# Fitting an antibody to a wax synthase domain protein

The surface this antibody Fv covers is a patch of helices and loops, with arginines beside hydrophobic side chains and a stretch near the N-terminus close by. It belongs to a wax synthase domain-containing protein from Pleosporales.

Target sequence: MPTPTSTAYTLPPPRLAKPILLCAAIMALTASRRLAYPGSVLHSTLLPLSPSAAGAAMWLQWGVFWFFYVAHAVECAIMARMLRGHRVLVGSRAWWAWMGECFVGGKFCFEHLEAVAGGKKGT

Starting Fv: VH: QVQLVQSGAEVKKPGASVKVSCKASGYTSKPYFIEWVRQAPRQGLEWMGEINFNNGETRLNQKFKDRVTMTRDTSTSTVYMELSSLRSEDTAVYYCARGDPPDFEDYWGQGTLVTVSS VL: DIVMTQTPLSLSVTPGQPASISCRSSQSLPEVLGWSFLQWYLHKPGQPPQLLIYEVSNRASGVPDRFSGSGSGTDFTLKISRVEAEDVGVYYCMQDLQYPYTFGGGTKVEIK

Here is the predicted structure of the unmutated complex.
């Protein structure tokens, strides 16, 4: 059966799916203007109690947002290089699926690719 | 230094099969594919297929699909290419090679002459 | 299948003079995210083939700087600025954009 099926896209196993979904959730939440920025419930609640705590929450959201988006963008560049080495045709359905997973899951997508593409067994 | 060492020359009759081995040295955590390329007398290079050494999956040139089998033995770091139903047109030097894009570390076996004659 | 057509089929060059080899693909070989899918190999008599140029223009390890590659789309060129006796052999272009990988027909370079 000579189909080019190595590194076809498959869903991550639960061990990897959990941290990928967590990363996606963190990215979605920190992108929201309603989490800790002025006008949110949290900011409005904290401001009277401690202005410095309200500011710290906002600053943390900003920092976590940029950390995840920048890190995952860099990791997408690395992923494209890994997909080249795994003979995944650029622009194919599998290629876009892997790239999309990497954007939301970052380095956990690297572990997923290696598990599918025949790295060490049991990972 | 990485090297690919192939089995020796073979003489076969039409209709027989030949199995060429290629022993690879070296290991990497990135994908590890072995390509098979042949050259018939007074002809150019022709890609036959590849095998992923890590998981044994192959991609074969459709021209040879029904006649070529590629396998590997992880314990000896050896890949095999078997060509069945040999014809005189299959007389060629058979090479194994490892290119490893995107880094393109280039390694070739010494070649194995397979002669098919009546 | 992507057909790779090389010209000339053979080339006889006076030592020290330049040489130029052309390769045309039947389909575009696009650059994707900085990657290119065209390589050049040299097959010297009595030796296995060796990689000269990868991804259109990058010299492989140990390849002298007199070798250069260029091109895009369907038209690619390998140039040797000064041909030396050790450069004799058959030069092949090869695409790895899609399966099956295919080689050009080869260009034999000889010393005049």
């Amino acid at each position: 059966m000579p189909t080019p099926t190595s590194t076809a896209y498959t869903l991550p196993p639960p061990r990897l799916a959990k941290p990928i979904l967590l990363c996606a959730a963190i990215m979605a939440l920190t992108a929201s203007r309603r989490l800790a920025y002025p006008g949110s419930v949290l900011h409005s609640t904290l401001l009277p109690l401690s202005p410095s705590a309200a500011g710290a929450a906002m600053w943390l959201q900003w920092g976590v947002f940029w950390f995840f988006y920048v890190a995952h963008a860099v990791e997408c560049a690395i992923m494209a290089r890994m997909l080249r080495g795994h003979r995944v045709l650029v622009g194919s359905r599998a290629w876009w699926a892997w790239m999309g997973e990497c954007f939301v899951g970052g380095k956990f997508c690297f572990e997923h690719l290696e598990a599918v593409a025949g790295g060490k067994k049991g990972t | 230094q990485v090297q690919l060492v192939q089995s020796g020359a073979e003489v076969k009759k039409p209709g027989a099969s030949v199995k060429v081995s290629c022993k690879a040295s070296g290991y990497t955590s990135k994908p590890y594919f072995i390509e098979w390329v042949r050259q018939a007398p007074r002809q150019g290079l022709e890609w036959m297929g590849e095998i992923n050494f890590n998981n044994g999956e192959t991609r074969l040139n459709q021209k040879f699909k029904d006649r070529v089998t590629m396998t590997r033995d992880t314990s000896t770091s050896t890949v095999y290419m078997e060509l069945s139903s040999l014809r005189s047109e299959d007389t060629a030097v058979y090479y194994c090679a490892r290119g490893d894009p995107p880094d393109f570390e280039d390694y070739w076996g010494q070649g194995t002459l397979v002669t098919v004659s009546s | 299948d992507i057909v790779m057509t090389q010209t000339p089929l053979s080339l006889s060059v006076t030592p020290g003079q330049p040489a130029s080899i052309s390769c045309r693909s039947s389909q575009s070989l696009p650059e994707v995210l900085g990657w290119s899918f065209l390589q050049w190999y040299l097959h010297k008599p009595g030796q296995p083939p060796q990689l000269l140029i990868y991804e259109v223009s990058n010299r492989a390890s140990g390849v002298p700087d007199r070798f250069s590659g260029s091109g895009s789309g369907t038209d690619f060129t390998l140039k040797i600025s000064r041909v030396e006796a050790e450069d004799v052999g058959v030069y092949y272009c090869m695409q790895d954009l899609q399966y099956p990988y295919t080689f050009g027909g080869g260009t034999k370079v000889e010393i005049k």

Every structure and outcome here is computed: the verdicts come from a structure prediction model's interface score, not from an experiment.

Each trial is compared with the incumbent, the best design so far. Binder residues are marked heavy or light, and all others are the target's. Numbering is sequential along each chain.

## Trial 1: heavy F33V/F104M

What happens when two phenylalanines, in CDR-H1 and CDR-H3, give up their rings?

Prediction: Computed binding goes down. Valine and methionine stay hydrophobic but offer no flat face. Neither design is placed reliably on the target, so contacts cannot explain the drop.

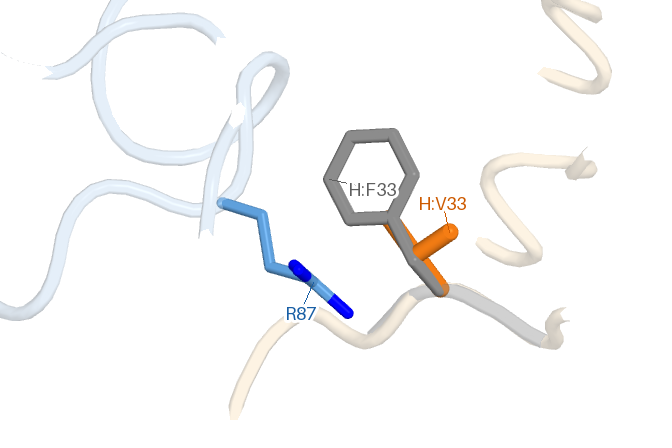
Heavy F33V near target R87, with the old binder laid onto the new pose (old side chain gray, new orange, target blue). The close-ups each come from a single predicted structure, whose polar contacts are dashed; the text goes by what most predictions agree on, which may be fewer bonds.

## Trial 2: heavy P101G/P102G

How does CDR-H3 fare with glycines for its paired prolines?

Prediction: The variant scores below the incumbent. Glycine loosens a backbone that proline restrains, which may be the cost, though both poses are uncertain.

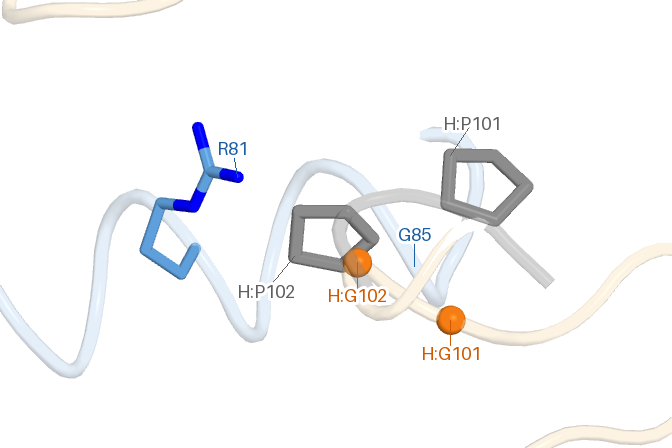
Heavy P101G/P102G near target R81 and G85, with the old binder laid onto the new pose.

## Trial 3: heavy F33Y/P101Y

What do tyrosines bring to CDR-H1 and CDR-H3?

Prediction: The predicted effect is negative. One change adds a hydroxyl, and the other trades proline for a bulky aromatic. With no dependable pose, the cause stays open.

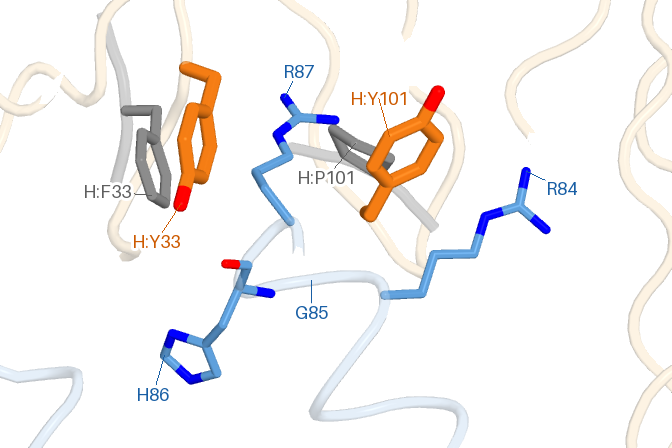
Heavy F33Y/P101Y with target R84, G85, H86 and R87.

## Trial 4: heavy P31E/F33L

What if CDR-H1 takes a glutamate and a leucine?

Prediction: This pair comes out behind. The loop loses a rigid residue and an aromatic one, and either could matter, but the binder's placement is still unresolved.

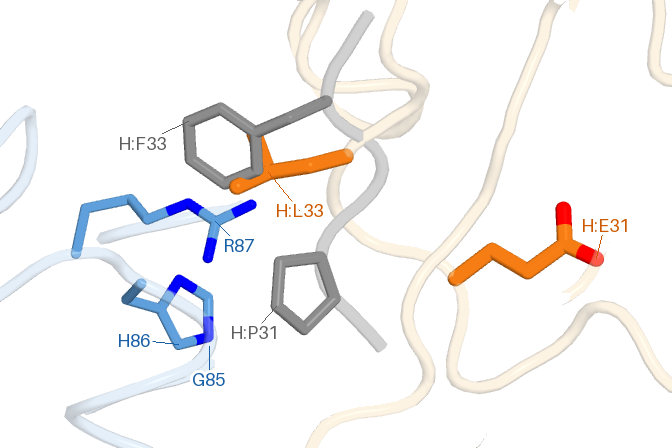
Heavy P31E/F33L with target G85, H86 and R87.

## Trial 5: heavy Y27F/E50L

Does removing a hydroxyl from CDR-H1 and a charge from CDR-H2 matter?

Prediction: The score is about level. There are still no trustworthy contacts to compare, and the starting design remains the incumbent.

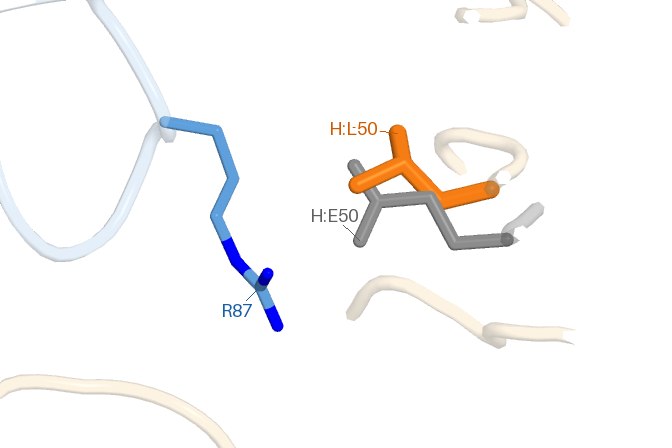
Heavy E50L beside target R87.

## Trial 6: heavy G99F/light Y101W

How do larger side chains sit in CDR-H3 and CDR-L3?

Prediction: Computed binding goes up sharply, and both changes carry forward.

A credible pose now appears. Heavy F99 makes a backbone hydrogen bond to R87, while light W101 grazes R87 and L89. These modest contacts hardly explain so large a gain. The added bulk may brace the loops in a shape that fits the target, but neither change can be credited alone.

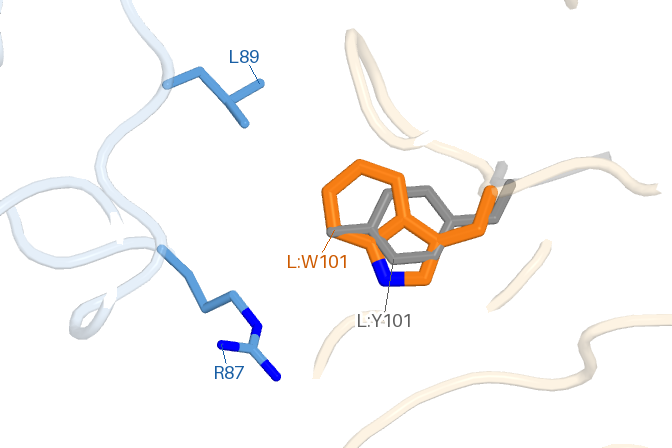
Light Y101W with target R87 and L89.

## Trial 7: heavy F104L/light L97Y

What if CDR-H3 loses a ring and CDR-L3 gains one?

Prediction: The variant is inferior by the score.

Heavy F104 rests against R84 and light L97 brushes L89, whereas neither replacement keeps a steady contact. Heavy P101 leaves R87, and heavy D103 loses its salt bridge to R81. New light-chain contacts, including a bridge from light E55 to R81, apparently do not compensate.

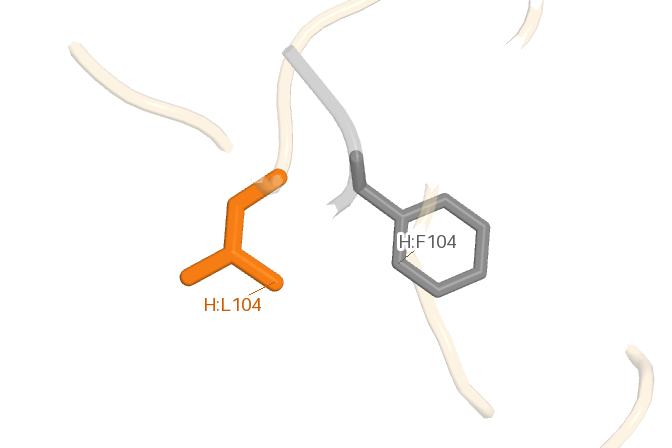
Heavy F104L, with the old binder laid onto the new pose and no target residue close enough to draw.

## Trial 8: heavy F33Y/light W35L

What comes of adding a hydroxyl in CDR-H1 while trimming a CDR-L1 tryptophan?

Prediction: The pair comes out ahead and becomes the incumbent.

Heavy Y33 keeps the phenylalanine's contacts with H86 and R87 and adds a hydrogen bond to the H86 backbone. Light L35 still covers A80, R81 and R84 but cedes V90, which light F37 picks up. Light V32 takes over W95 as light L33 moves to A80, and heavy F104 leaves R84. The smaller leucine may let CDR-L1 settle more snugly, though the two changes are not separated here.

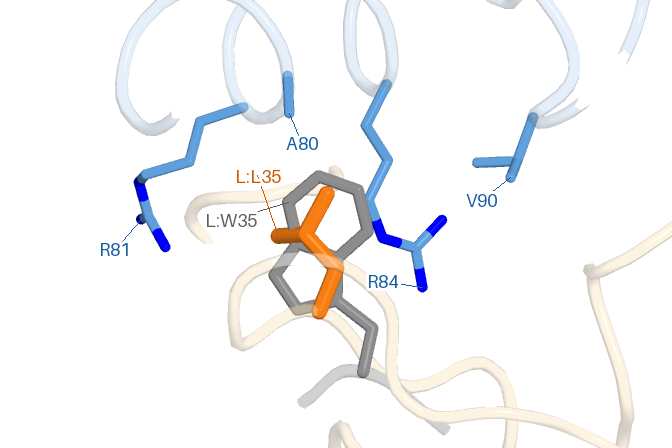
Light W35L with target A80, R81, R84 and V90.

## Trial 9: heavy Y33F/light Q39Y

What if that hydroxyl goes and CDR-L1 receives a tyrosine?

Prediction: Computed binding goes down.

Light Y39 hydrogen-bonds to R84, which the glutamine only skims. However, heavy F33 loses H86, heavy P101 loses R87, and R81 trades its salt bridge with heavy D103 for one with light E55. A new hydrogen bond seems not to pay for the rearrangement around it.

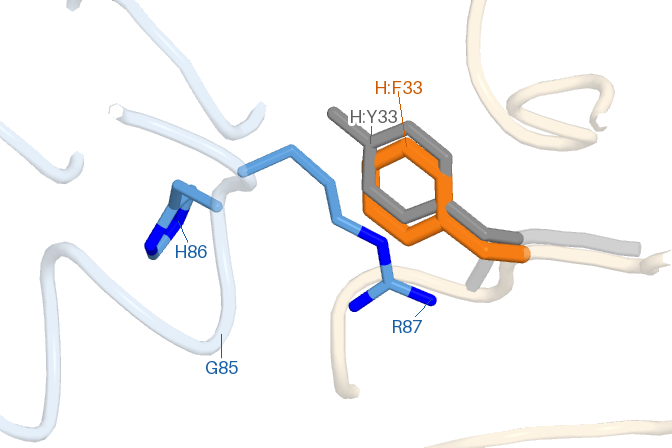
Heavy Y33F with target G85, H86 and R87.

## Trial 10: heavy N55L/light V32R

How does the design respond to a hydrophobic residue in CDR-H2 and a charged one in CDR-L1?

Prediction: It scores far below the incumbent.

Leucine cannot reproduce the hydrogen bond from heavy N55 to S6. Light V32 lies against V90 and W95, while the arginine keeps only V90, plausibly because charge suits this hydrophobic spot poorly. The pose shifts, and heavy D103 loses its bridge to R81.

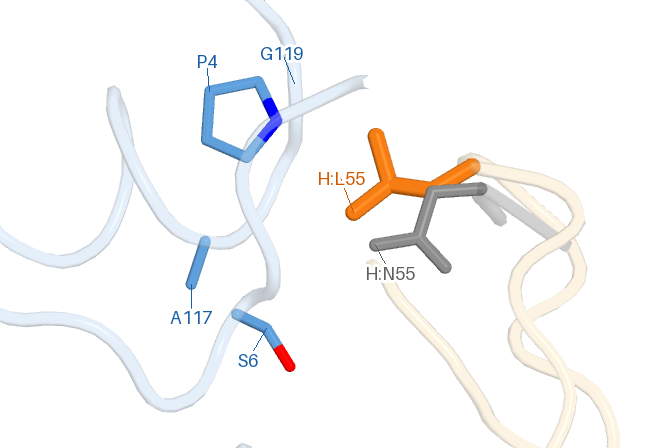
Heavy N55L with target P4, S6, A117 and G119.

## Trial 11: heavy Y33F/E57D

What do two conservative changes in CDR-H1 and CDR-H2 do?

Prediction: The predicted effect is roughly neutral, and the incumbent stays.

Heavy F33 lacks the hydrogen bond but this time holds both H86 and R87. The shorter heavy D57 only brushes T5 and S6, giving up the glutamate's bond to the S6 backbone. Neither bond looks essential, which hints that light Q39Y is the larger problem in trial 9.

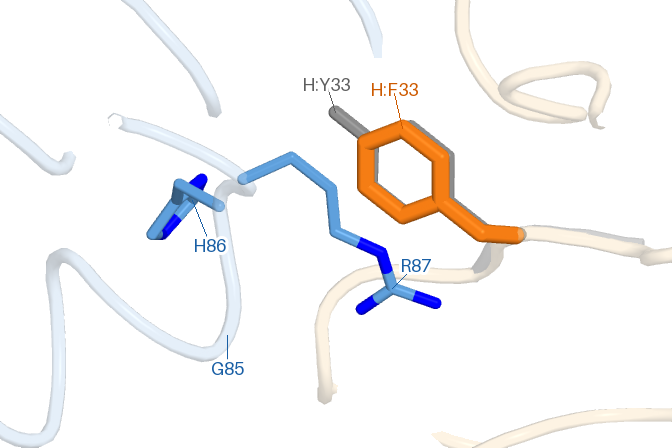
Heavy Y33F beside target G85, H86 and R87.

## Trial 12: heavy P101D/light F37E

What happens when CDR-H3 and CDR-L1 offer acids to the target's arginines?

Prediction: The variant falls far behind.

Heavy P101 fits against R84 and R87, and light F37 against R84 and V90. Their replacements make only glancing contacts, and neither forms a salt bridge. The links from heavy F99 to R87 and heavy D103 to R81 also disappear. These arginines already have acidic partners in the incumbent, so the changes probably sacrifice close packing for surplus charge.

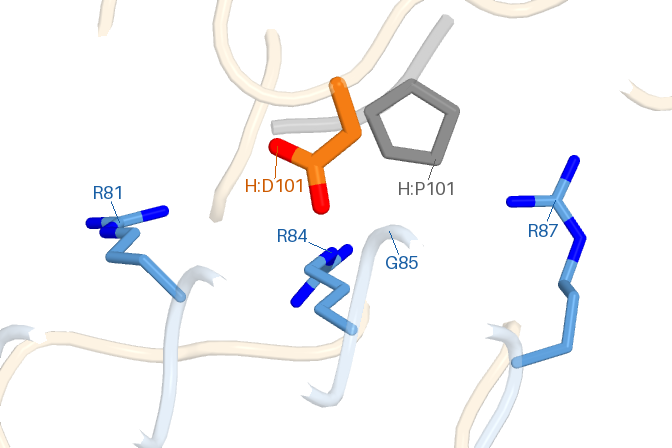
Heavy P101D with target R81, R84, G85 and R87.

## Trial 13: heavy Y33V/light Y99H

How do smaller residues compare with tyrosines in CDR-H1 and CDR-L3?

Prediction: Together they are inferior by the score.

Heavy V33 reaches R87 but not H86, and light H99 retains little of the tyrosine's contact with L89. Heavy E57 also lets go of S6. Reduced coverage at either changed site could account for the decline.

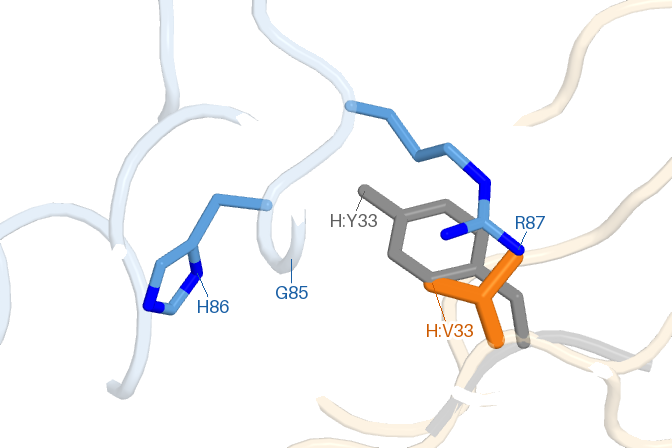
Heavy Y33V with target G85, H86 and R87.

## Trial 14: heavy R59G/light F37Y

What if CDR-H2 sheds an arginine and CDR-L1 gains a hydroxyl?

Prediction: Computed binding is about unchanged, so neither change is kept.

Heavy R59 only skims T3 and T5, leaving little to lose with glycine. Light Y37 preserves the ring's contacts with R84 and V90. Heavy Y33 loses H86 and heavy F99 its bond to R87, perhaps offset by new contacts from heavy E50 to R87 and heavy E57 to P4 and T5.

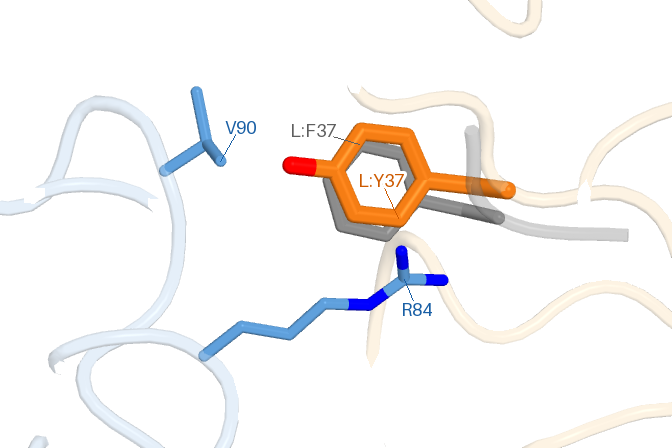
Light F37Y with target R84 and V90.

## The final design: heavy F33Y/G99F and light W35L/Y101W

The best design is the one from trial 8, which includes the changes from trial 6. It scores far above the start, and its interface is predicted with moderate confidence.

Final Fv: VH: QVQLVQSGAEVKKPGASVKVSCKASGYTSKPYYIEWVRQAPRQGLEWMGEINFNNGETRLNQKFKDRVTMTRDTSTSTVYMELSSLRSEDTAVYYCARFDPPDFEDYWGQGTLVTVSS VL: DIVMTQTPLSLSVTPGQPASISCRSSQSLPEVLGLSFLQWYLHKPGQPPQLLIYEVSNRASGVPDRFSGSGSGTDFTLKISRVEAEDVGVYYCMQDLQYPWTFGGGTKVEIK

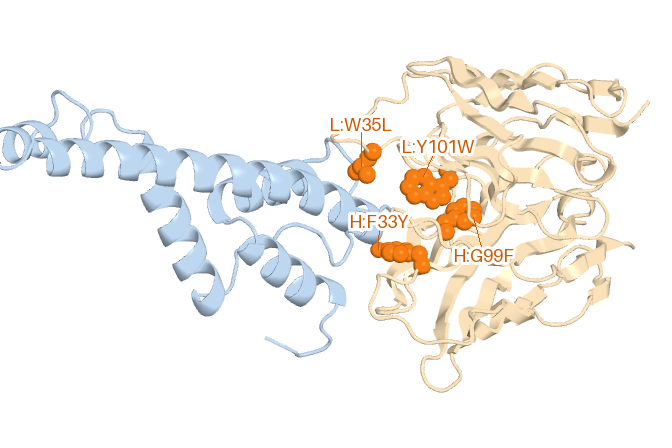
The final complex, with the target pale blue, the binder pale orange and side chains that differ from the start as orange spheres.

## What this target wants

The predictions favor a binder that gives the target's arginines both acidic partners and nonpolar neighbors. Heavy E35 and heavy E50 pair with R87, light E55 and light D96 with R84, and heavy D103 with R81. Every variant that loses this last bridge scores lower, although each loses other contacts too. Prolines at heavy 101 and 102, leucine at light 35 and an aromatic ring at light 37 supply the surrounding packing.

Large aromatics at heavy 99 and light 101 are favored as a pair. At heavy 33, a ring spanning H86 and R87 appears to matter more than its hydroxyl. The target's hydrophobic spots take valine at light 32, against V90 and W95, and aromatics at light 99 and 101, against L89. At the polar edge, asparagine at heavy 55 hydrogen-bonds to S6, while heavy 57 and 59 seem more tolerant.

Because the changes come in pairs, advice on any single position is an inference. With that caveat, the predictions argue against shrinking the rings at heavy 33 or light 99, making heavy 55 hydrophobic, or putting charge at light 32, light 37 or heavy 101, even where an opposite charge lies nearby.